# Minibinder substitutions against a SET domain-containing protein

The target is a SET domain-containing protein from a marine sediment metagenome.

Target sequence: MADNRDYRVRAFLYIENEGIALGLYDHVLEQKEDAVDINPDTPHAEMRLVEFGDAHIVEYDLAFPPEEQGKARGLFNHSKNINAVKYPDAEEGMQTGYVSLERCGHRIKESCEIIERYDVE

Starting minibinder: MSEAFKEGMKRILAKYDKKYKPYLTIALYAIHRAEESPELTRKEKLEEFEDAMEFIREQFKEKGYSMKTYKEIYKDLKELFEELFGKQ

Backbone model:
């Protein structure tokens, strides 16, 4: 029986390699076209790319309807494997942080259940 | 960013071994974001800070780093949080 809850992908990543940070950010931006607004009455920041210290922080929080679960799973897997992704002109650096895949009711704040969480190494 | 945050960040980054820098940076960023988010309640800011610290705790366990050191880091970061946002 199909679950009618949305798939939520959240990430908080410390990324030393600028090429990886930019590549991930662009990938997330591309997936955002199929994301849904979980709380249409309140604007909320869905993604950021910020220089902080001598690294980059990429964070995002996107939800996908059940028919787009493949995109949610793909984004989760891309983020958890970010250290294995090859980017042109990428320099060496450490990437770490966390990414989670969750199932949420229509109001994510009140009814999310973590499906998977991965601490990126 | 406030002068109190800048001073706290410098002190904490200088106090600990370089191998902890990514984790310290993650926690410090969470505090910085909280400072730049006046629309969040203290409870919401604390929840985000504690989420970052839980990640760091699990990483210390997985990598075999000293949990005594983790507790010292937590105390320093929590004191900075409380300096900026008050005690409960």
């Amino acid at each position: 029986m199909a679950d009618n809850r949305d798939y939520r992908v959240r990430a908080f990543l410390y990324i030393e390699n600028e090429g990886i940070a930019l590549g991930l950010y662009d990938h997330v931006l591309e997936q955002k076209e199929d994301a849904v607004d979980i709380n249409p009455d309140t604007p909320h920041a869905e993604m950021r790319l910020v220089e902080f210290g001598d690294a980059h922080i990429v964070e995002y929080d996107l939800a996908f309807p059940p028919e787009e679960q493949g995109k949610a799973r793909g984004l989760f897997n891309h983020s958890k494997n970010i250290n294995a992704v090859k980017y042109p002109d990428a320099e060496e650096g450490m990437q770490t942080g966390y990414v989670s895949l969750e199932r949420c009711g229509h109001r994510i704040k009140e009814s999310c259940e973590i499906i998977e969480r991965y601490d990126v190494e | 960013m406030s002068e109190a945050f800048k001073e706290g960040m410098k002190r904490i980054l200088a106090k600990y071994d370089k191998k902890y820098k990514p984790y310290l940076t993650i926690a410090l960023y969470a505090i910085h974001r909280a400072e730049e988010s006046p629309e969040l309640t203290r409870k919401e800011k604390l929840e985000e800070f504690e989420d970052a610290m839980e990640f760091i705790r699990e990483q210390f366990k997985e990598k075999g780093y000293s949990m005594k050191t983790y507790k010292e880091i937590y105390k320093d970061l929590k004191e900075l949080f409380e300096e900026l946002f008050g005690k409960q």

All structures and binding effects here are computed, and only experiments could confirm them.

## Y29G and D51V

Variant Y29G/D51V, assessed against the target, shows a large predicted loss in affinity. In helix 2 of the starting template, Tyr29 lies against target Phe12, Val50, Phe52 and Ile57 and hydrogen-bonds to target Glu59. Binder Asp51 has no regular partner. The candidate cannot be placed reliably, probably because glycine removes a central anchor and loosens the helix.

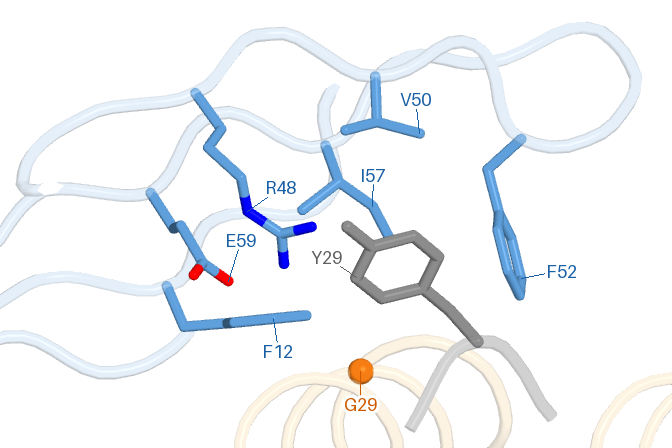
Y29G, with the old side chain gray, the new one orange, and target residues including Phe12, Phe52 and Glu59 blue. Dashes in these pictures mark polar contacts in a single prediction; a bond that most other predictions lack is treated as absent in the text.

## I26Y and E58V

The predicted consequence of I26Y with E58V is weakened binding. Binder Ile26 touches target Phe12 and Tyr14, whereas tyrosine keeps only Phe12. In helix 3, Val58 ends a like-charge approach to target Asp119 but finds no partner. The binder shifts, gaining contacts elsewhere but losing its Lys21 salt bridge to target Asp54. Tyrosine may be too bulky here.

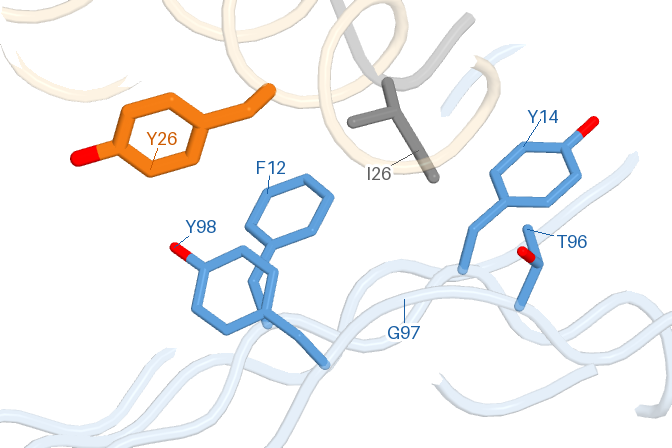
I26Y beside target Phe12, Tyr14 and Tyr98.

## I26L and H32Y

Think of I26L with H32Y as a predicted upgrade to binding. Binder Leu26 retains target Phe12 and Tyr14, and Tyr32 meets target Phe52 as histidine does. With the partners unchanged, a better nonpolar fit at either position is only an inference. This candidate becomes the template.

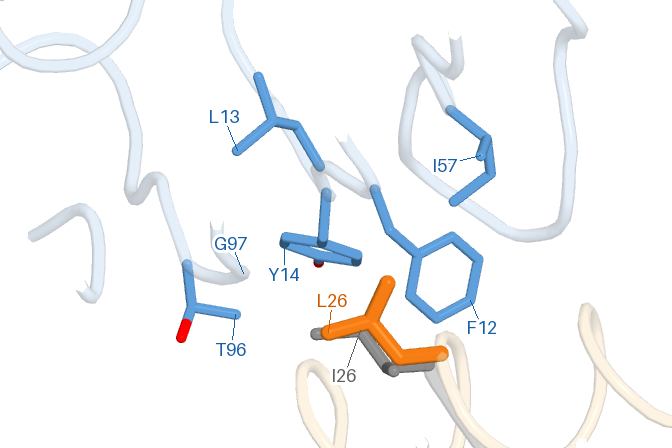
I26L beside target Phe12 and Tyr14.

## Y23L and R33Q

Variant Y23L/R33Q shows a large loss in computed affinity. Binder Tyr23 only grazes target Thr96, but Arg33 forms a salt bridge with target Glu59 while resting against the like-charged target Arg48. Neutral glutamine cannot supply that bridge, which may explain why no dependable pose emerges.

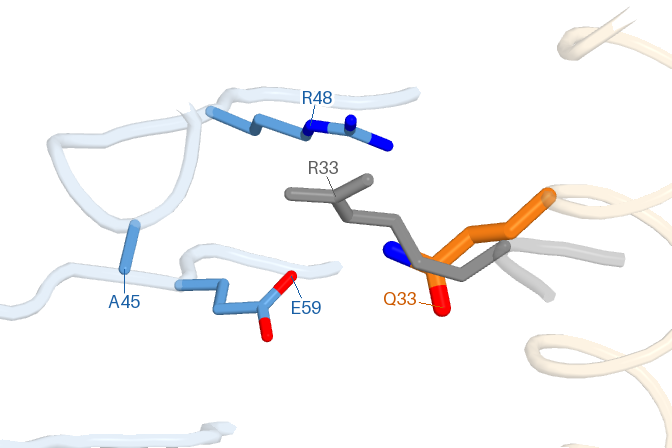
R33Q near target Arg48 and Glu59.

## L26E and Y29Q

L26E with Y29Q results in greatly weakened predicted binding. Binder Glu26 leaves target Phe12 and Tyr14 for a salt bridge with target Arg10. Gln29 keeps target Phe12 and Glu59 and adds a hydrogen bond to target Tyr98, but loses Val50, Phe52 and Ile57. The pose is different, and its polar contacts apparently cannot replace the nonpolar ones.

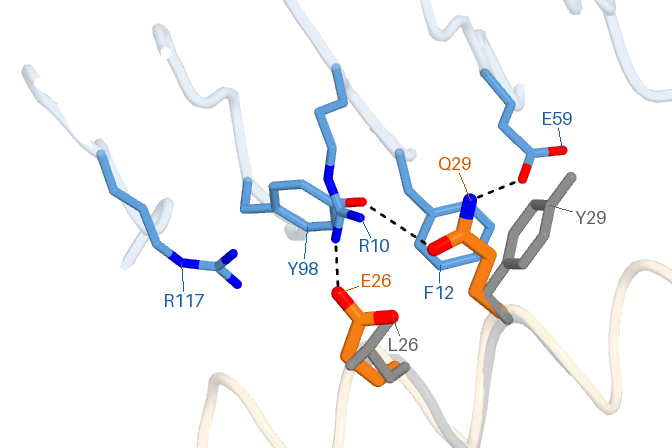
Y29Q and L26E near target Arg10, Phe12, Glu59 and Tyr98, with the old binder overlaid on the new pose.

## T25M and E58Q

Think of T25M with E58Q as a large predicted downgrade. Binder Met25 touches target Tyr14 and Phe52, just as threonine does. In this template Glu58 bridges to target Arg117, and glutamine gives that up. Binder Lys21 also stops resting against target Asp54. The missing charge, crowding by methionine, or both could be responsible.

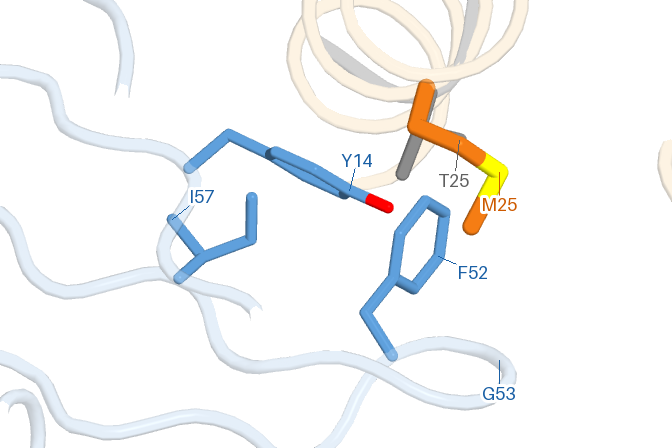
T25M beside target Tyr14 and Phe52.

## A52G and F55L

Variant A52G/F55L is modelled as a large loss in affinity. In helix 3, Ala52 just brushes target Phe12, while Phe55 covers target Gly97, Tyr98 and Asp119. The candidate has no trustworthy pose. Leucine offers less flat surface and glycine may destabilize the helix, so both are suspects.

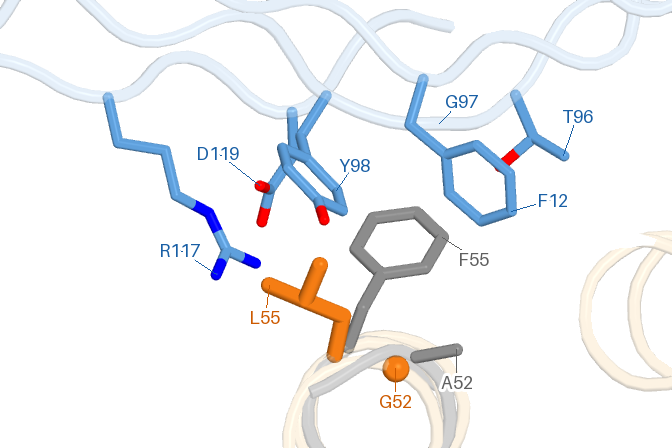
F55L and A52G near target Phe12, Gly97, Tyr98 and Asp119, with the variant overlaid on the earlier pose.

## M1V and M9W

The expected consequence of M1V with M9W is weakened binding. At the binder's N-terminus, valine loses methionine's faint contact with target Phe52. In helix 1, Trp9 keeps target Phe52 and adds Gly53. Elsewhere, binder Lys21 no longer nestles against target Asp54, and Lys63 loses its bridge to target Glu121. The large indole may disturb how the binder sits.

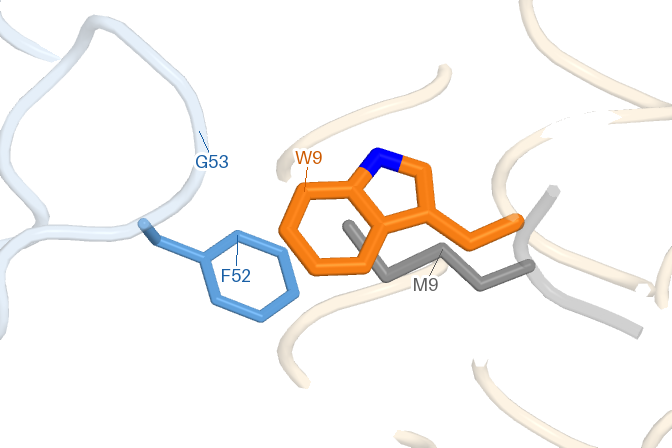
M9W beside target Phe52 and Gly53.

## K21R and Y29F

Think of K21R with Y29F as a severe downgrade to predicted binding. Binder Lys21 pairs with target Asp54, and arginine retains the charge for this. Phe29 retains the ring but lacks the hydroxyl that bonds to target Glu59. No convincing pose results, suggesting that the hydroxyl matters, although arginine's different shape could contribute.

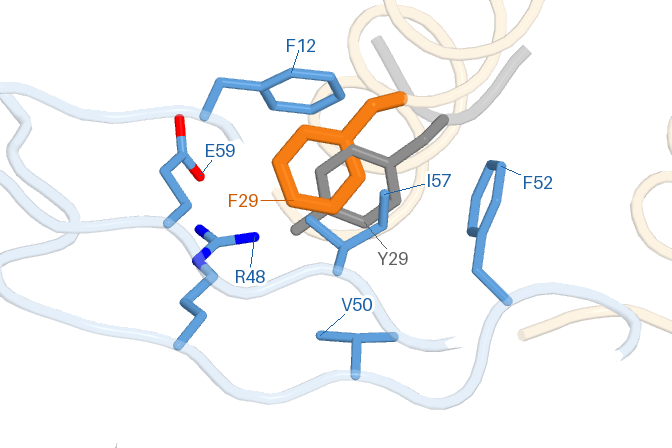
Y29F among target Phe12, Val50, Phe52, Ile57 and Glu59.

## A30D and E58M

Variant A30D/E58M shows a predicted loss in affinity. Binder Asp30, like alanine, hardly reaches target Phe12, and it puts a charge beside that ring. Met58 forfeits the bridge to target Arg117, and binder Gln59 loses its hydrogen bond to target Asp119. Easing repulsion near Asp119 apparently does not compensate.

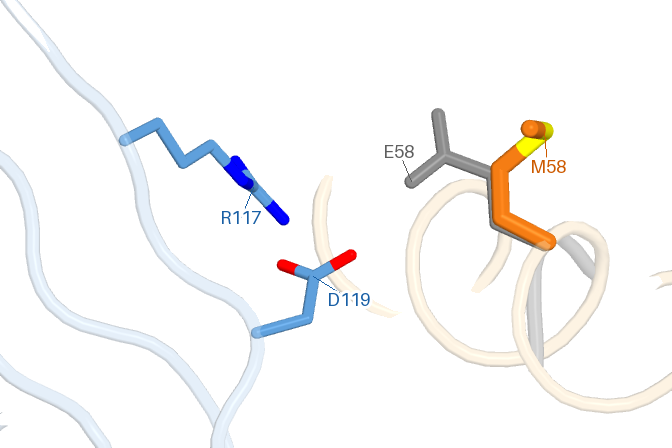
E58M near target Arg117 and Asp119.

## M9Y and F55W

The predicted consequence of M9Y with F55W is strengthened binding. Binder Tyr9 takes over methionine's contact with target Phe52. Trp55 still covers target Gly97 and Tyr98 and now hydrogen-bonds to target Asp119, which phenylalanine cannot do through its ring. That bond is a plausible source of the gain, though neither substitution is isolated. Both enter the template.

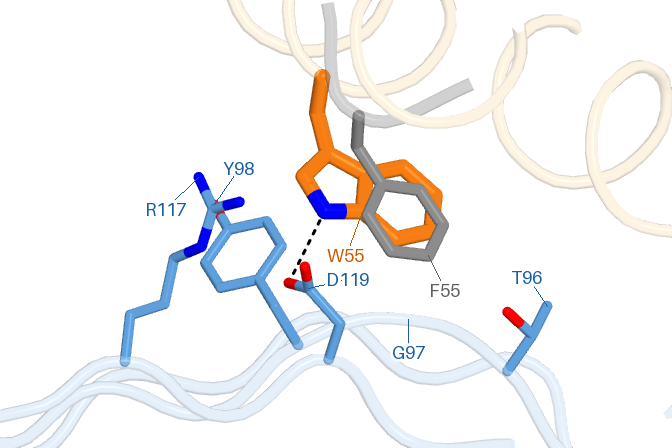
F55W beside target Gly97, Tyr98 and Asp119.

## Y32L and K63D

Think of Y32L with K63D as a large downgrade to modelled binding. Leucine removes binder Tyr32's ring from target Phe52. Aspartate reverses the charge of binder Lys63, the salt-bridge partner of target Glu121. Either could explain why the candidate finds no reliable placement.

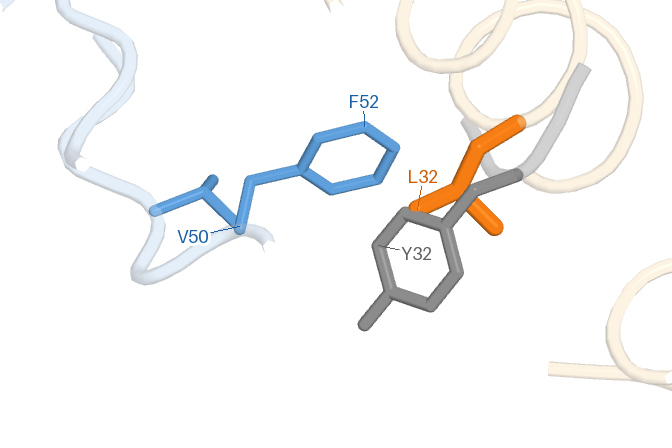
Y32L near target Val50 and Phe52.

## W55L and E62R

Variant W55L/E62R gives a computed loss in affinity. Binder Leu55 keeps target Gly97 and Tyr98 but cannot hydrogen-bond to Asp119. Arg62 replaces glutamate's repulsion with salt bridges to target Asp119 and Glu121, and binder Tyr23 gains target Met94. The loss despite these additions suggests that tryptophan is worth more than the new bridges.

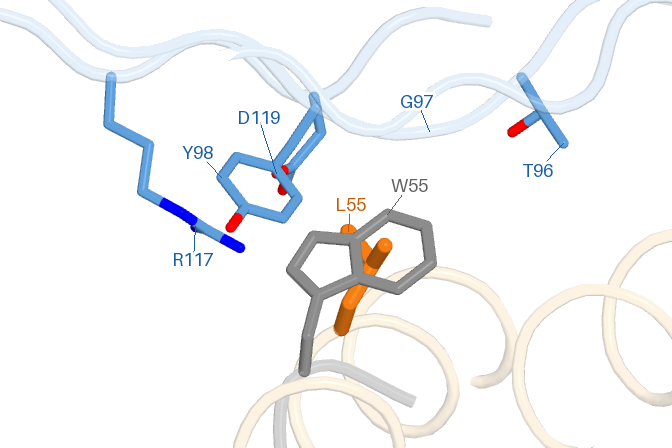
W55L beside target Gly97, Tyr98 and Asp119.

## A30T and T69D

A30T with T69D leads to strengthened predicted binding. Binder Thr30 settles against target Phe12, which alanine does not consistently reach in this template. Position 69, in helix 4, stays off the interface, and binder Lys21 loses close packing with target Asp54. Threonine probably fills a small gap, although Asp69 could act indirectly. The pair joins the template.

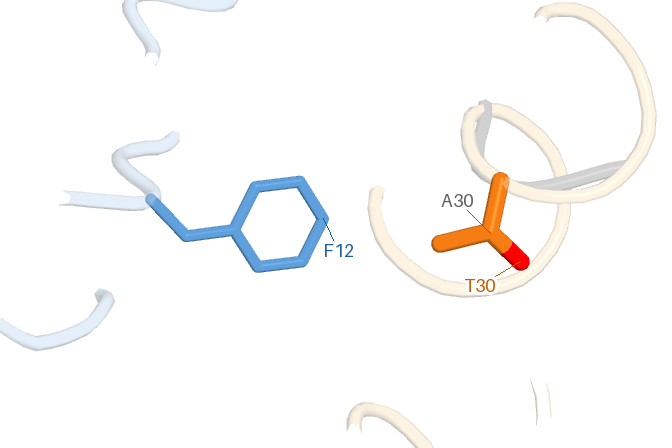
A30T beside target Phe12.

## P22I and W55N

Think of P22I with W55N as a major predicted downgrade. Binder Pro22 sits on target Tyr14 and Met94, whereas isoleucine meets Phe12 and Gly97. Asn55 loses all of tryptophan's contacts. The binder shifts, its Lys21 trading target Asp54 for Glu16 and its Leu26 leaving target Tyr14. Both original side chains may help hold the pose.

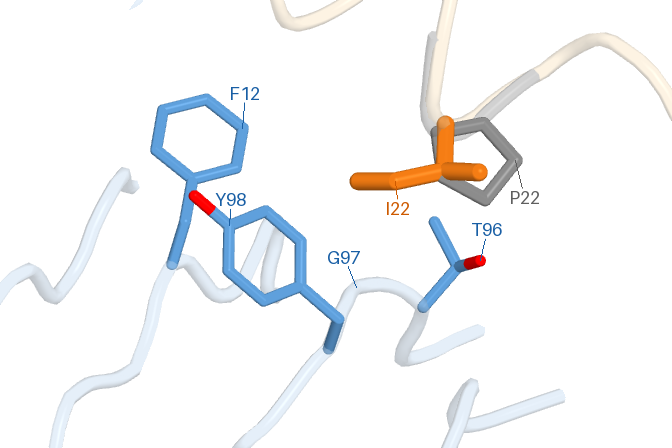
P22I near target Phe12 and Gly97, with the old binder overlaid on the new pose.

## F5I and T25V

Variant F5I/T25V shows essentially no change in predicted affinity. Binder Ile5 loses phenylalanine's contact with target Phe52, but binder Met1 picks up that ring, perhaps compensating. Val25, similar in shape to threonine, keeps target Tyr14 and Phe52, so the hydroxyl appears dispensable. The template stays as it is.

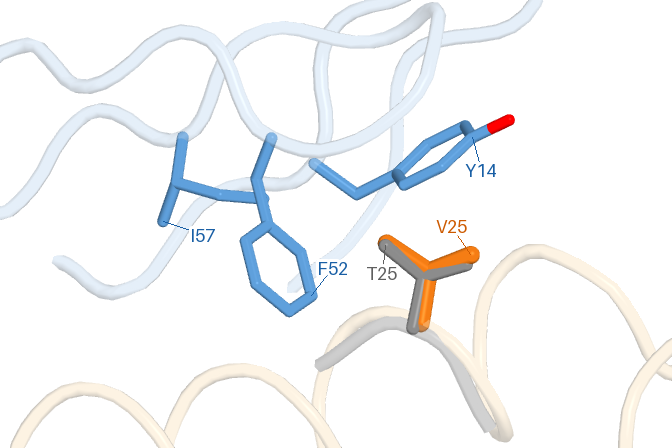
T25V beside target Tyr14 and Phe52.

## The resulting design

The best design carries M9Y, I26L, A30T, H32Y, F55W and T69D. It is predicted to bind far better than the start, with a confidently modelled interface.

Final sequence: MSEAFKEGYKRILAKYDKKYKPYLTLALYTIYRAEESPELTRKEKLEEFEDAMEWIREQFKEKGYSMKDYKEIYKDLKELFEELFGKQ

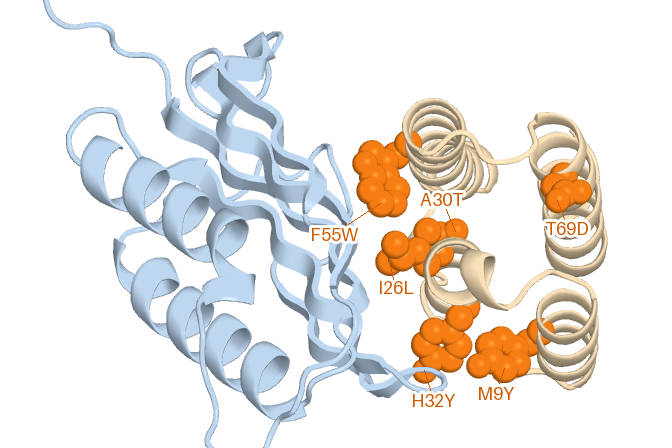
The final complex, with the target pale blue, the binder pale orange and the substituted side chains as orange spheres.

## What the target wants

Because every substitution comes paired, these preferences are inferences. The predictions favor helix 2 covering target Phe12, Tyr14 and Phe52, with binder Tyr29 supplying both a ring and a hydrogen bond to target Glu59. Around it, they favor proline at binder position 22, compact threonine or valine at 25, leucine at 26, threonine at 30, and tyrosines at 9 and 32. In helix 3, they favor Trp55, which covers target Gly97 and Tyr98 while bonding to Asp119.

The favored salt bridges join binder Lys21, Arg33, Glu58 and Lys63 to target Asp54, Glu59, Arg117 and Glu121, respectively. The predictions argue against removing these charges, replacing binder Tyr29, shrinking position 55, placing acids at 26 or 30, or adding bulk with Trp9, Met25 or Tyr26.